Fitting an antibody Fv to the flagellar protein FliJ

How can a binder cover a surface where charged and hydrophobic side chains lie side by side? Burying a hydrophobic group is usually favorable, but burying a charge costs it its water and calls for a partner. Here that surface belongs to the flagellar protein FliJ of Priestia, and the binder is an antibody Fv. All structures and outcomes are computed rather than measured, with each change judged from a predicted interface.

Target sequence: MTEKQKTRLEELMKQVVIERRSLSKKELKELHSLLAMEIAELEAQKKEANSDRFSLVVDIGFYKGMQKKVVKLQERKPLGQQLEDQIAFMEKAIQQMETESTQLKEKREQEQFYKQYEEKYNRDIDNVF

Starting design: VH: QVQLVQSGAEVKKPGSSVKVSCKASGYISFSQQIHWVRQAPGQGLEWMGWIIIFNGGTQYNEKFKGRVTITADKSTSTAYMELSSLRSEDTAVYYCARGKAGLEYWGQGTTVTVSS VL: DIQMTQSPSSLSASVGDRVTITCKASQNINKALAWYQQKPGKAPKSLISSASTLQSGVPSRFSGSGSGTDFTLTISSLQPEDFATYFCQQDLLPTPTFGQGTKVEIK

Folding the sequences together gives this model.
Amino acid sequence: MTEKQKTRLEELMKQVVIERRSLSKKELKELHSLLAMEIAELEAQKKEANSDRFSLVVDIGFYKGMQKKVVKLQERKPLGQQLEDQIAFMEKAIQQMETESTQLKEKREQEQFYKQYEEKYNRDIDNVF
Amino acid sequence: QVQLVQSGAEVKKPGSSVKVSCKASGYISFSQQIHWVRQAPGQGLEWMGWIIIFNGGTQYNEKFKGRVTITADKSTSTAYMELSSLRSEDTAVYYCARGKAGLEYWGQGTTVTVSS
Amino acid sequence: DIQMTQSPSSLSASVGDRVTITCKASQNINKALAWYQQKPGKAPKSLISSASTLQSGVPSRFSGSGSGTDFTLTISSLQPEDFATYFCQQDLLPTPTFGQGTKVEIK
């Protein structure tokens, strides 16, 4: 990456991470490209060093996490579609509960709740991040 | 390019606290740690802790038993290290440093003298 | 915590000498080792990362080797500007640790 590209990546990252600004579709595409280039440089350093140094692992994970977030933002659904999807999820959950009865059903629901909580926690970290 | 600029020298009494600043300028990865490392006169380098500016995550050297607090202001790209309950053996030069492969960039150092 | 032990603690050498400094880790750190040079009154300067990778602008007379627990910094032909204290450091774990230092003095 050139110094100009590194400066541009840093500026877009500040807007997303610090200023919490919504980026345009053009800016998201640019950010995705710059992130891909930075990740490639870091992966090459990891391969050359043949080492999982803590700071290098953190950097790669951070930029890959940001790239995943950018992809999700490029694919974001309209509010109405998000609501429809949530309703469909709730309807499916209710249907599953209606087909089950007894203590085993309650135990499975508790285990599924903890699994979904863990997945939501990871999602919430991505949103704050 | 990348520069770490620290606050000026300090003279402190035992039992007081000191807060040293480290302003990062130029390109810096938000995911990188800013490390604090001190060096007593004629002695080696002693790692104190680090902070990741973007999320405030910290790690500390247990030797300091909670006497050290590292904070950051991400809007100014500035890290701070506060050492409390100062003792004469805390007399040292305090450095901030960062890097992807080892600590590539170092601040100029901040001399802290603890004397009665 | 990973302890880093350097040897020797100090040495005297003449310009042109080959100097070897060793660093031993208390457990396997693969190649996650850095070397620093420090002159009096100055901040440390990064010389080598990943056990053997020379940092930009570092003279080729400096070299590093090793993997696992035993590491070596070599200066092939000591120059007047190389009289300094040298430190190793592991950066494998979130809690990095330094060796105690090796002072290279003029004979």

Numbering is sequential along each chain. Binder residues are marked VH or VL, and unmarked residues belong to FliJ. Each round alters the template, the best design so far.

Round 1. The starting design cannot be placed reliably on FliJ, so its contacts are unknown. What does VH I28->Y + VH K100->R, in CDR-H1 and CDR-H3, do?

Result: Predicted binding is improved, and this becomes the template. VH Y28 hydrogen-bonds to E38, lies against Y63 and bonds through its backbone to E10. VH R100 forms salt bridges with E38 and D59 and touches L42 and L56. Arginine's broad charged group plausibly suits the two carboxylates, though either change may contribute.

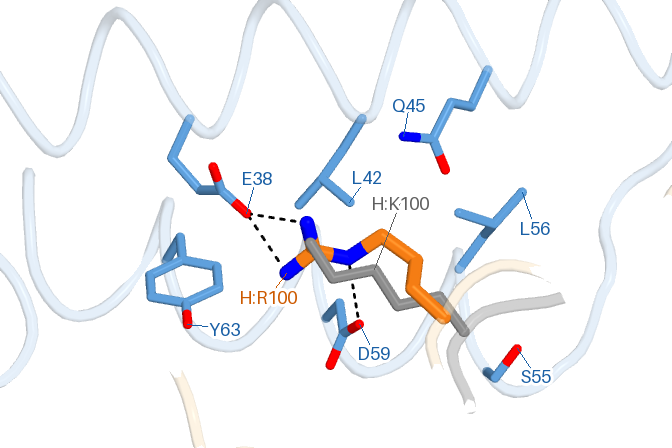
VH K100->R near E38, L42 and D59, with the old side chain gray, the new one orange and target residues blue. Throughout, dashed lines are the polar contacts of just the one model drawn; the text goes by what most predictions agree on, which may be fewer bonds.

Round 2. VH Y28 contacts E10, E38 and Y63, while VH Q32 only grazes D59. What follows from VH Y28->F + VH Q32->G?

Result: Predicted binding is essentially unchanged, and the template stays. VH F28 keeps only the backbone bond to E10, suggesting that the tyrosine hydroxyl is dispensable here.

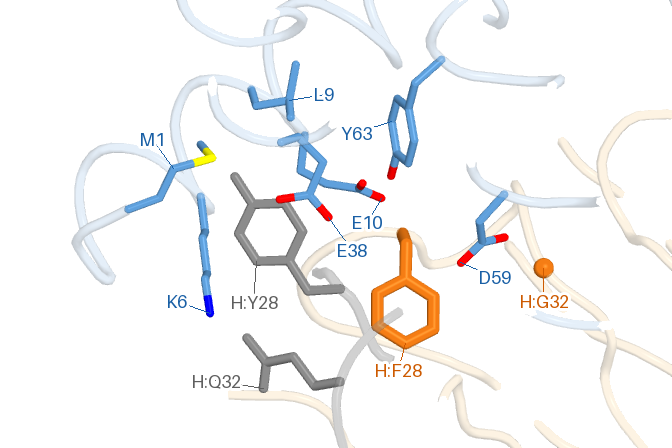
VH Y28->F + VH Q32->G near E10, E38, D59 and Y63.

Round 3. VH Y28 has those same contacts, VH Q33 rests on F54, and VL T53 in CDR-L2 has no steady partner. How does VH Y28->A + VH Q33->D + VL T53->R fare?

Result: The set is predicted to weaken binding and is dropped. VH D33 gains a hydrogen bond to S55, but VH A28 loses E38 and Y63, and VL R53 approaches the target's R53. Lost packing or charge repulsion could be responsible.

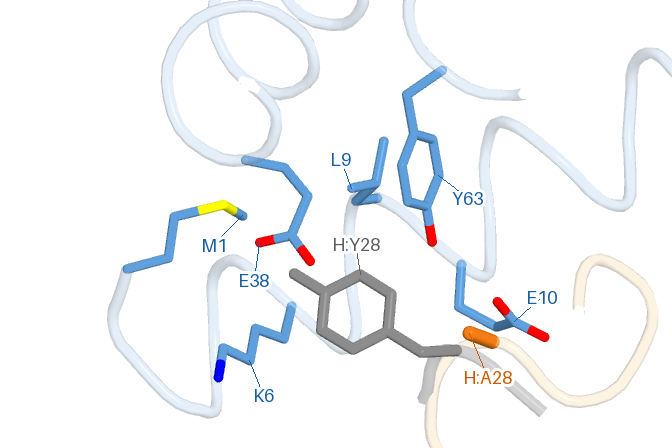
VH Y28->A near E10, E38 and Y63.

Round 4. VL S50 brushes A49 and R53, and VL D91 in CDR-L3 forms a salt bridge with R53. What about VL S50->R + VL D91->Y?

Result: Predicted binding is greatly reduced, so the template stands. No dependable complex emerges. Removing the acidic partner of R53 while adding a positive charge nearby is a likely cause.

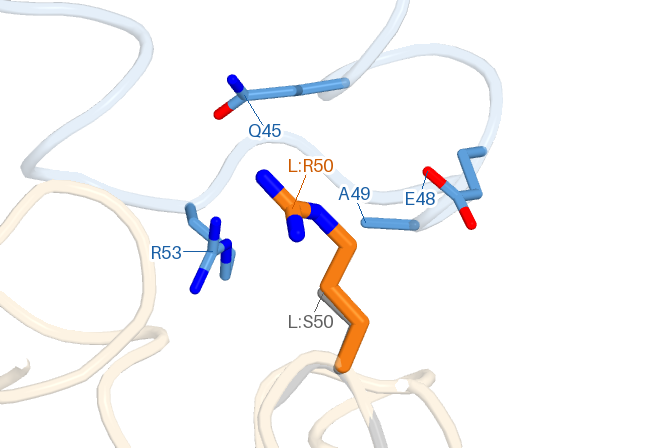
VL S50->R, laid onto the template's pose, near E48, A49 and R53.

Round 5. VH Y28 and VH R100 both engage E38, the latter also D59, while VL N30 in CDR-L1 skims N50. What does VH Y28->I + VH R100->K + VL N30->Y do?

Result: The variant is expected to be a weaker binder and is set aside. Its placement is uncertain. Undoing round 1 may be explanation enough, leaving the effect of VL Y30 unknown.

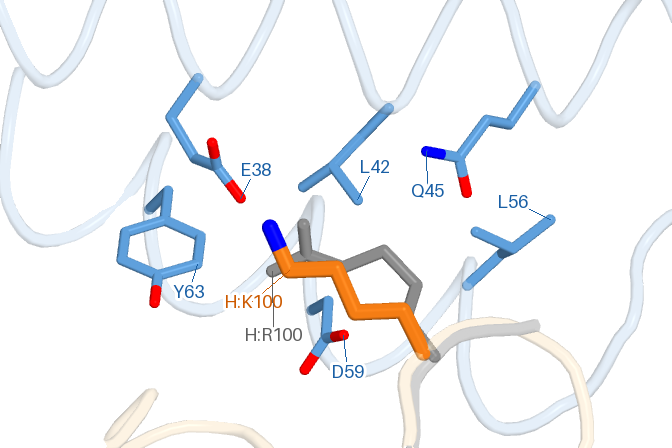
VH R100->K, laid onto the template's pose, near E38 and D59.

Round 6. VH S29 hydrogen-bonds to E10, VH S31 touches F62 and bonds to Y63, and VH Q32 grazes D59. How does VH S29->N + VH S31->P + VH Q32->G fare?

Result: These changes are predicted to boost binding, and all enter the template. VH N29 keeps the E10 bonds and adds packing, VH P31 lies against D59 and F62, and VH F30 gains contacts with I18, F62 and Y63. Proline and glycine may reshape CDR-H1 to seat that phenylalanine better.

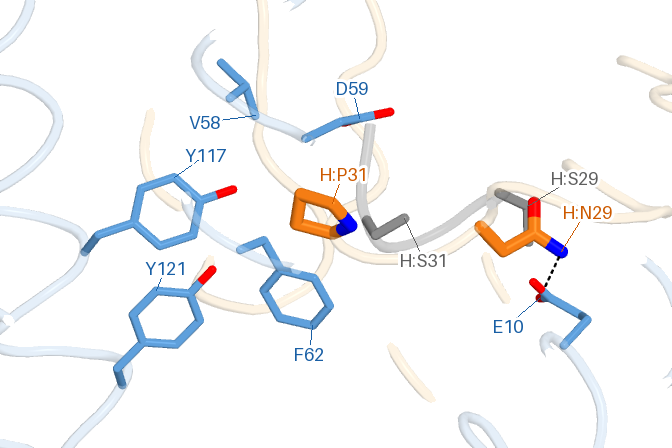
VH S29->N + VH S31->P near E10, D59 and F62, with the old binder laid onto the new pose.

Round 7. VH F30 now nestles among E10, M13, K14, V17, I18 and F62, and VL A32 touches R53. What follows from VH F30->M + VL A32->W?

Result: Predicted binding falls sharply, and neither change is kept. The binder shifts, and VH M30 touches only V17, although VL W32 reaches A49, S51 and R53. Losing the phenyl ring, accommodating tryptophan's bulk, or both may be the cost.

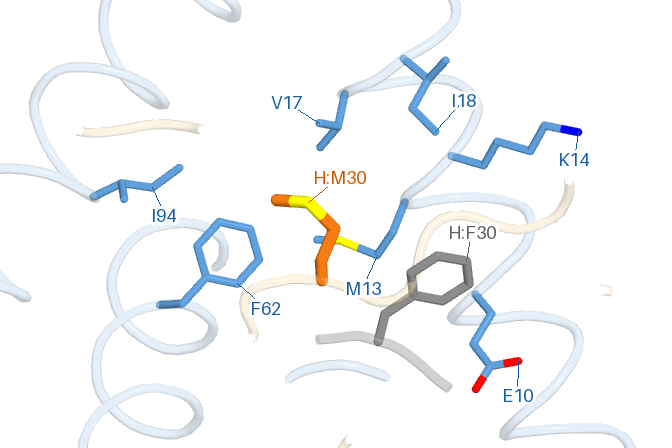
VH F30->M near M13, K14, V17, I18 and F62.

Round 8. Framework residue VL S49 just reaches R53, and VL P94 rests on F54. What about VL S49->T + VL P94->S?

Result: Predicted binding stays about level, so the template is retained. VL T49 has no steady contact, while VL S94 touches F54 and F113. A small residue apparently can stand in for this proline.

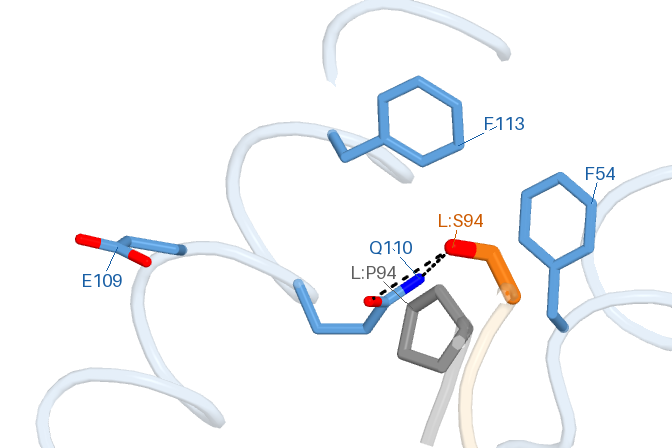
VL P94->S near F54 and F113.

Round 9. In this template VH Y28 bonds to K6 and E10, while VH R100 bridges E38 and D59, touches L42 and bonds to Y63. What does VH Y28->F + VH R100->K do?

Result: The pair is predicted to diminish binding greatly and is discarded. VH F28 lies against K14. VH K100 keeps the E38 salt bridge but loses D59, L42 and Y63. Lysine is the likelier culprit, since VH F28 is tolerated in round 2, albeit on an earlier template.

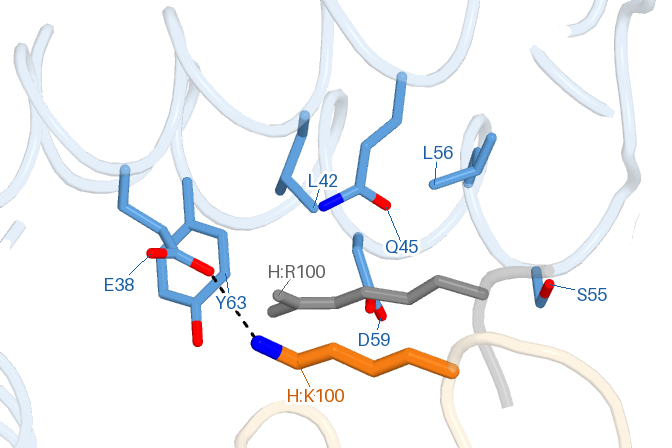
VH R100->K near E38, L42, D59 and Y63.

Round 10. VH I52 in CDR-H2 sits against V58, and VL P94 against F54. How does VH I52->Q + VL P94->V fare?

Result: A much weaker binder is expected, and the template stays. VL V94 still meets F54, but VH Q52 scarcely reaches V58. A polar amide may suit this hydrophobic spot poorly, though its effect is not isolated.

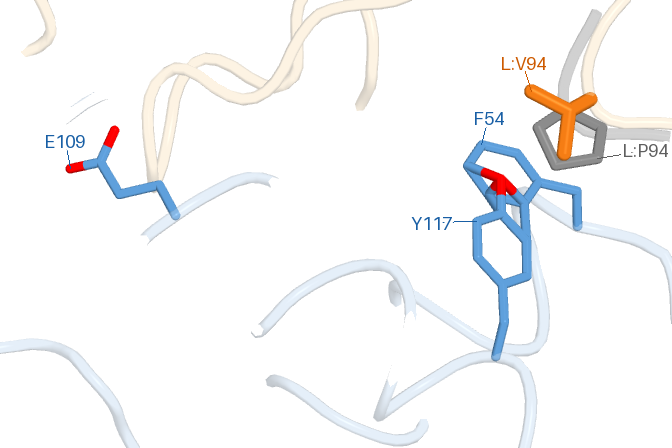
VL P94->V near F54, E109 and Y117.

Round 11. VH I52 touches V58, while VL A32 and VL D91 both meet R53. What follows from VH I52->W + VL A32->Y + VL D91->Y?

Result: The trio is predicted to weaken binding severely and is not kept. With no reliable complex to inspect, crowding by three large rings and loss of the R53 salt bridge remain conjectures.

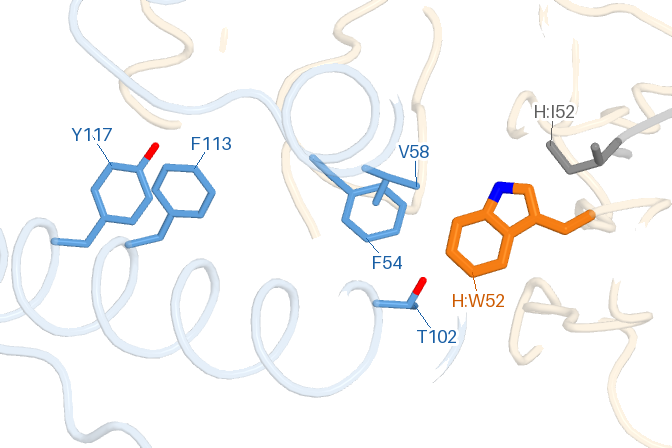
VH I52->W near F54, V58, F113 and Y117.

Round 12. VH R100 pairs with E38 and D59, VL N30 touches S51, and VL P94 meets F54. What about VH R100->K + VL N30->Y + VL P94->L?

Result: Predicted binding is much reduced, leaving the template in place. The variant has no settled position. Lysine is again suspect, but either VL change could add to the loss.

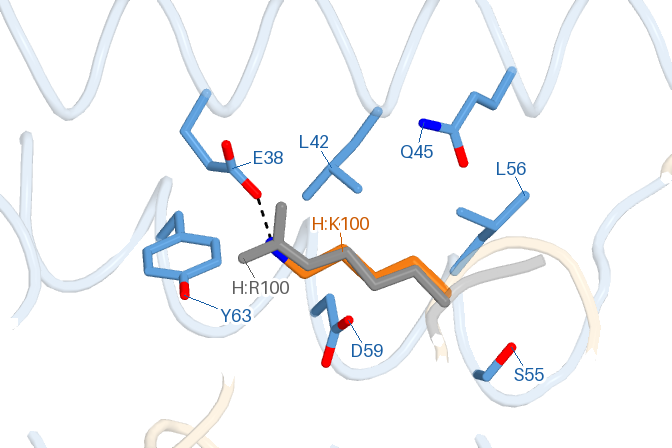
VH R100->K beside E38, D59 and Y63.

Round 13. VH T58 has no steady contact, VH R100 holds its two carboxylates, and VL S50 touches A49 and hydrogen-bonds to R53. What does VH T58->L + VH R100->S + VL S50->R do?

Result: This variant is expected to bind far more weakly and is dropped. Its contacts cannot be trusted, but serine is presumably unable to span E38 and D59, and VL R50 may repel R53.

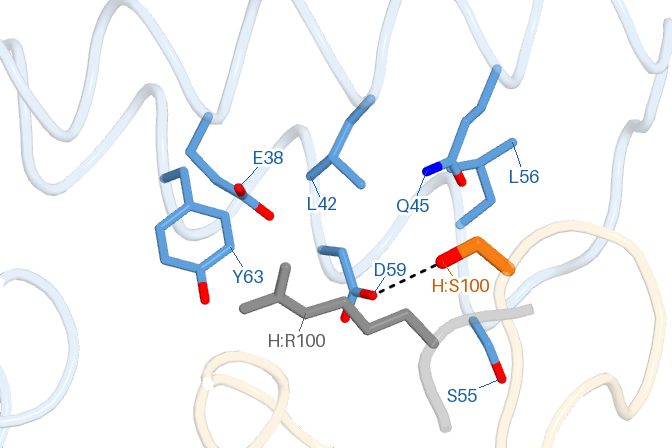
VH R100->S near E38, L42 and D59.

Round 14. VH I34 makes no steady target contact, and VL T53 now hydrogen-bonds to E48. How does VH I34->L + VL T53->K fare?

Result: The pair is predicted to strengthen binding and joins the template. VL K53 forms a salt bridge with E48, a plausible source of the gain, although VH L34, still away from FliJ, could act indirectly. Positive charge alone may not suffice, since arginine here lies near the target's R53 in round 3, with a different template and other changes.

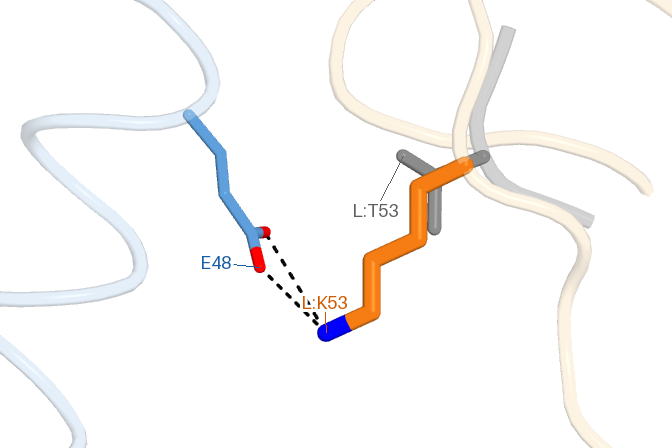
VL T53->K beside E48.

The round 14 design is the best overall, carrying VH I28->Y + VH S29->N + VH S31->P + VH Q32->G + VH I34->L + VH K100->R + VL T53->K. Its predicted binding is far better than the start's, and its interface is modelled with moderate confidence.

Final design: VH: QVQLVQSGAEVKKPGSSVKVSCKASGYYNFPGQLHWVRQAPGQGLEWMGWIIIFNGGTQYNEKFKGRVTITADKSTSTAYMELSSLRSEDTAVYYCARGRAGLEYWGQGTTVTVSS VL: DIQMTQSPSSLSASVGDRVTITCKASQNINKALAWYQQKPGKAPKSLISSASKLQSGVPSRFSGSGSGTDFTLTISSLQPEDFATYFCQQDLLPTPTFGQGTKVEIK

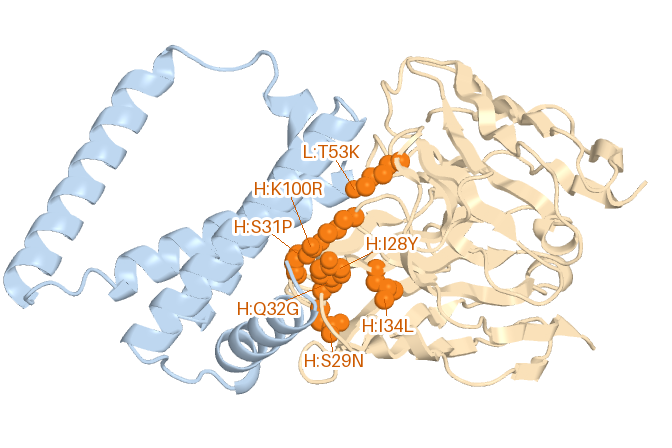
The final complex, with FliJ pale blue, the binder pale orange and side chains that differ from the start as orange spheres.

What, then, does FliJ want? The predictions favor matched charges: arginine at VH 100 for E38 and D59, aspartate at VL 91 for R53, and probably lysine at VL 53 for E48. They also favor fitted hydrophobic groups, with VH F30 against M13, V17, I18 and F62, VH P31 beside it, and VH I52 on V58. VH W50 and VH F54 add aromatic packing but are never varied.

The predictions disfavor designs that shorten VH R100, replace VH F30 with methionine, make VH 52 polar or bulky, or surround R53 with arginine at VL 50 or large rings at VL 32 and VL 91. Because every change comes with others, each of these preferences remains an inference.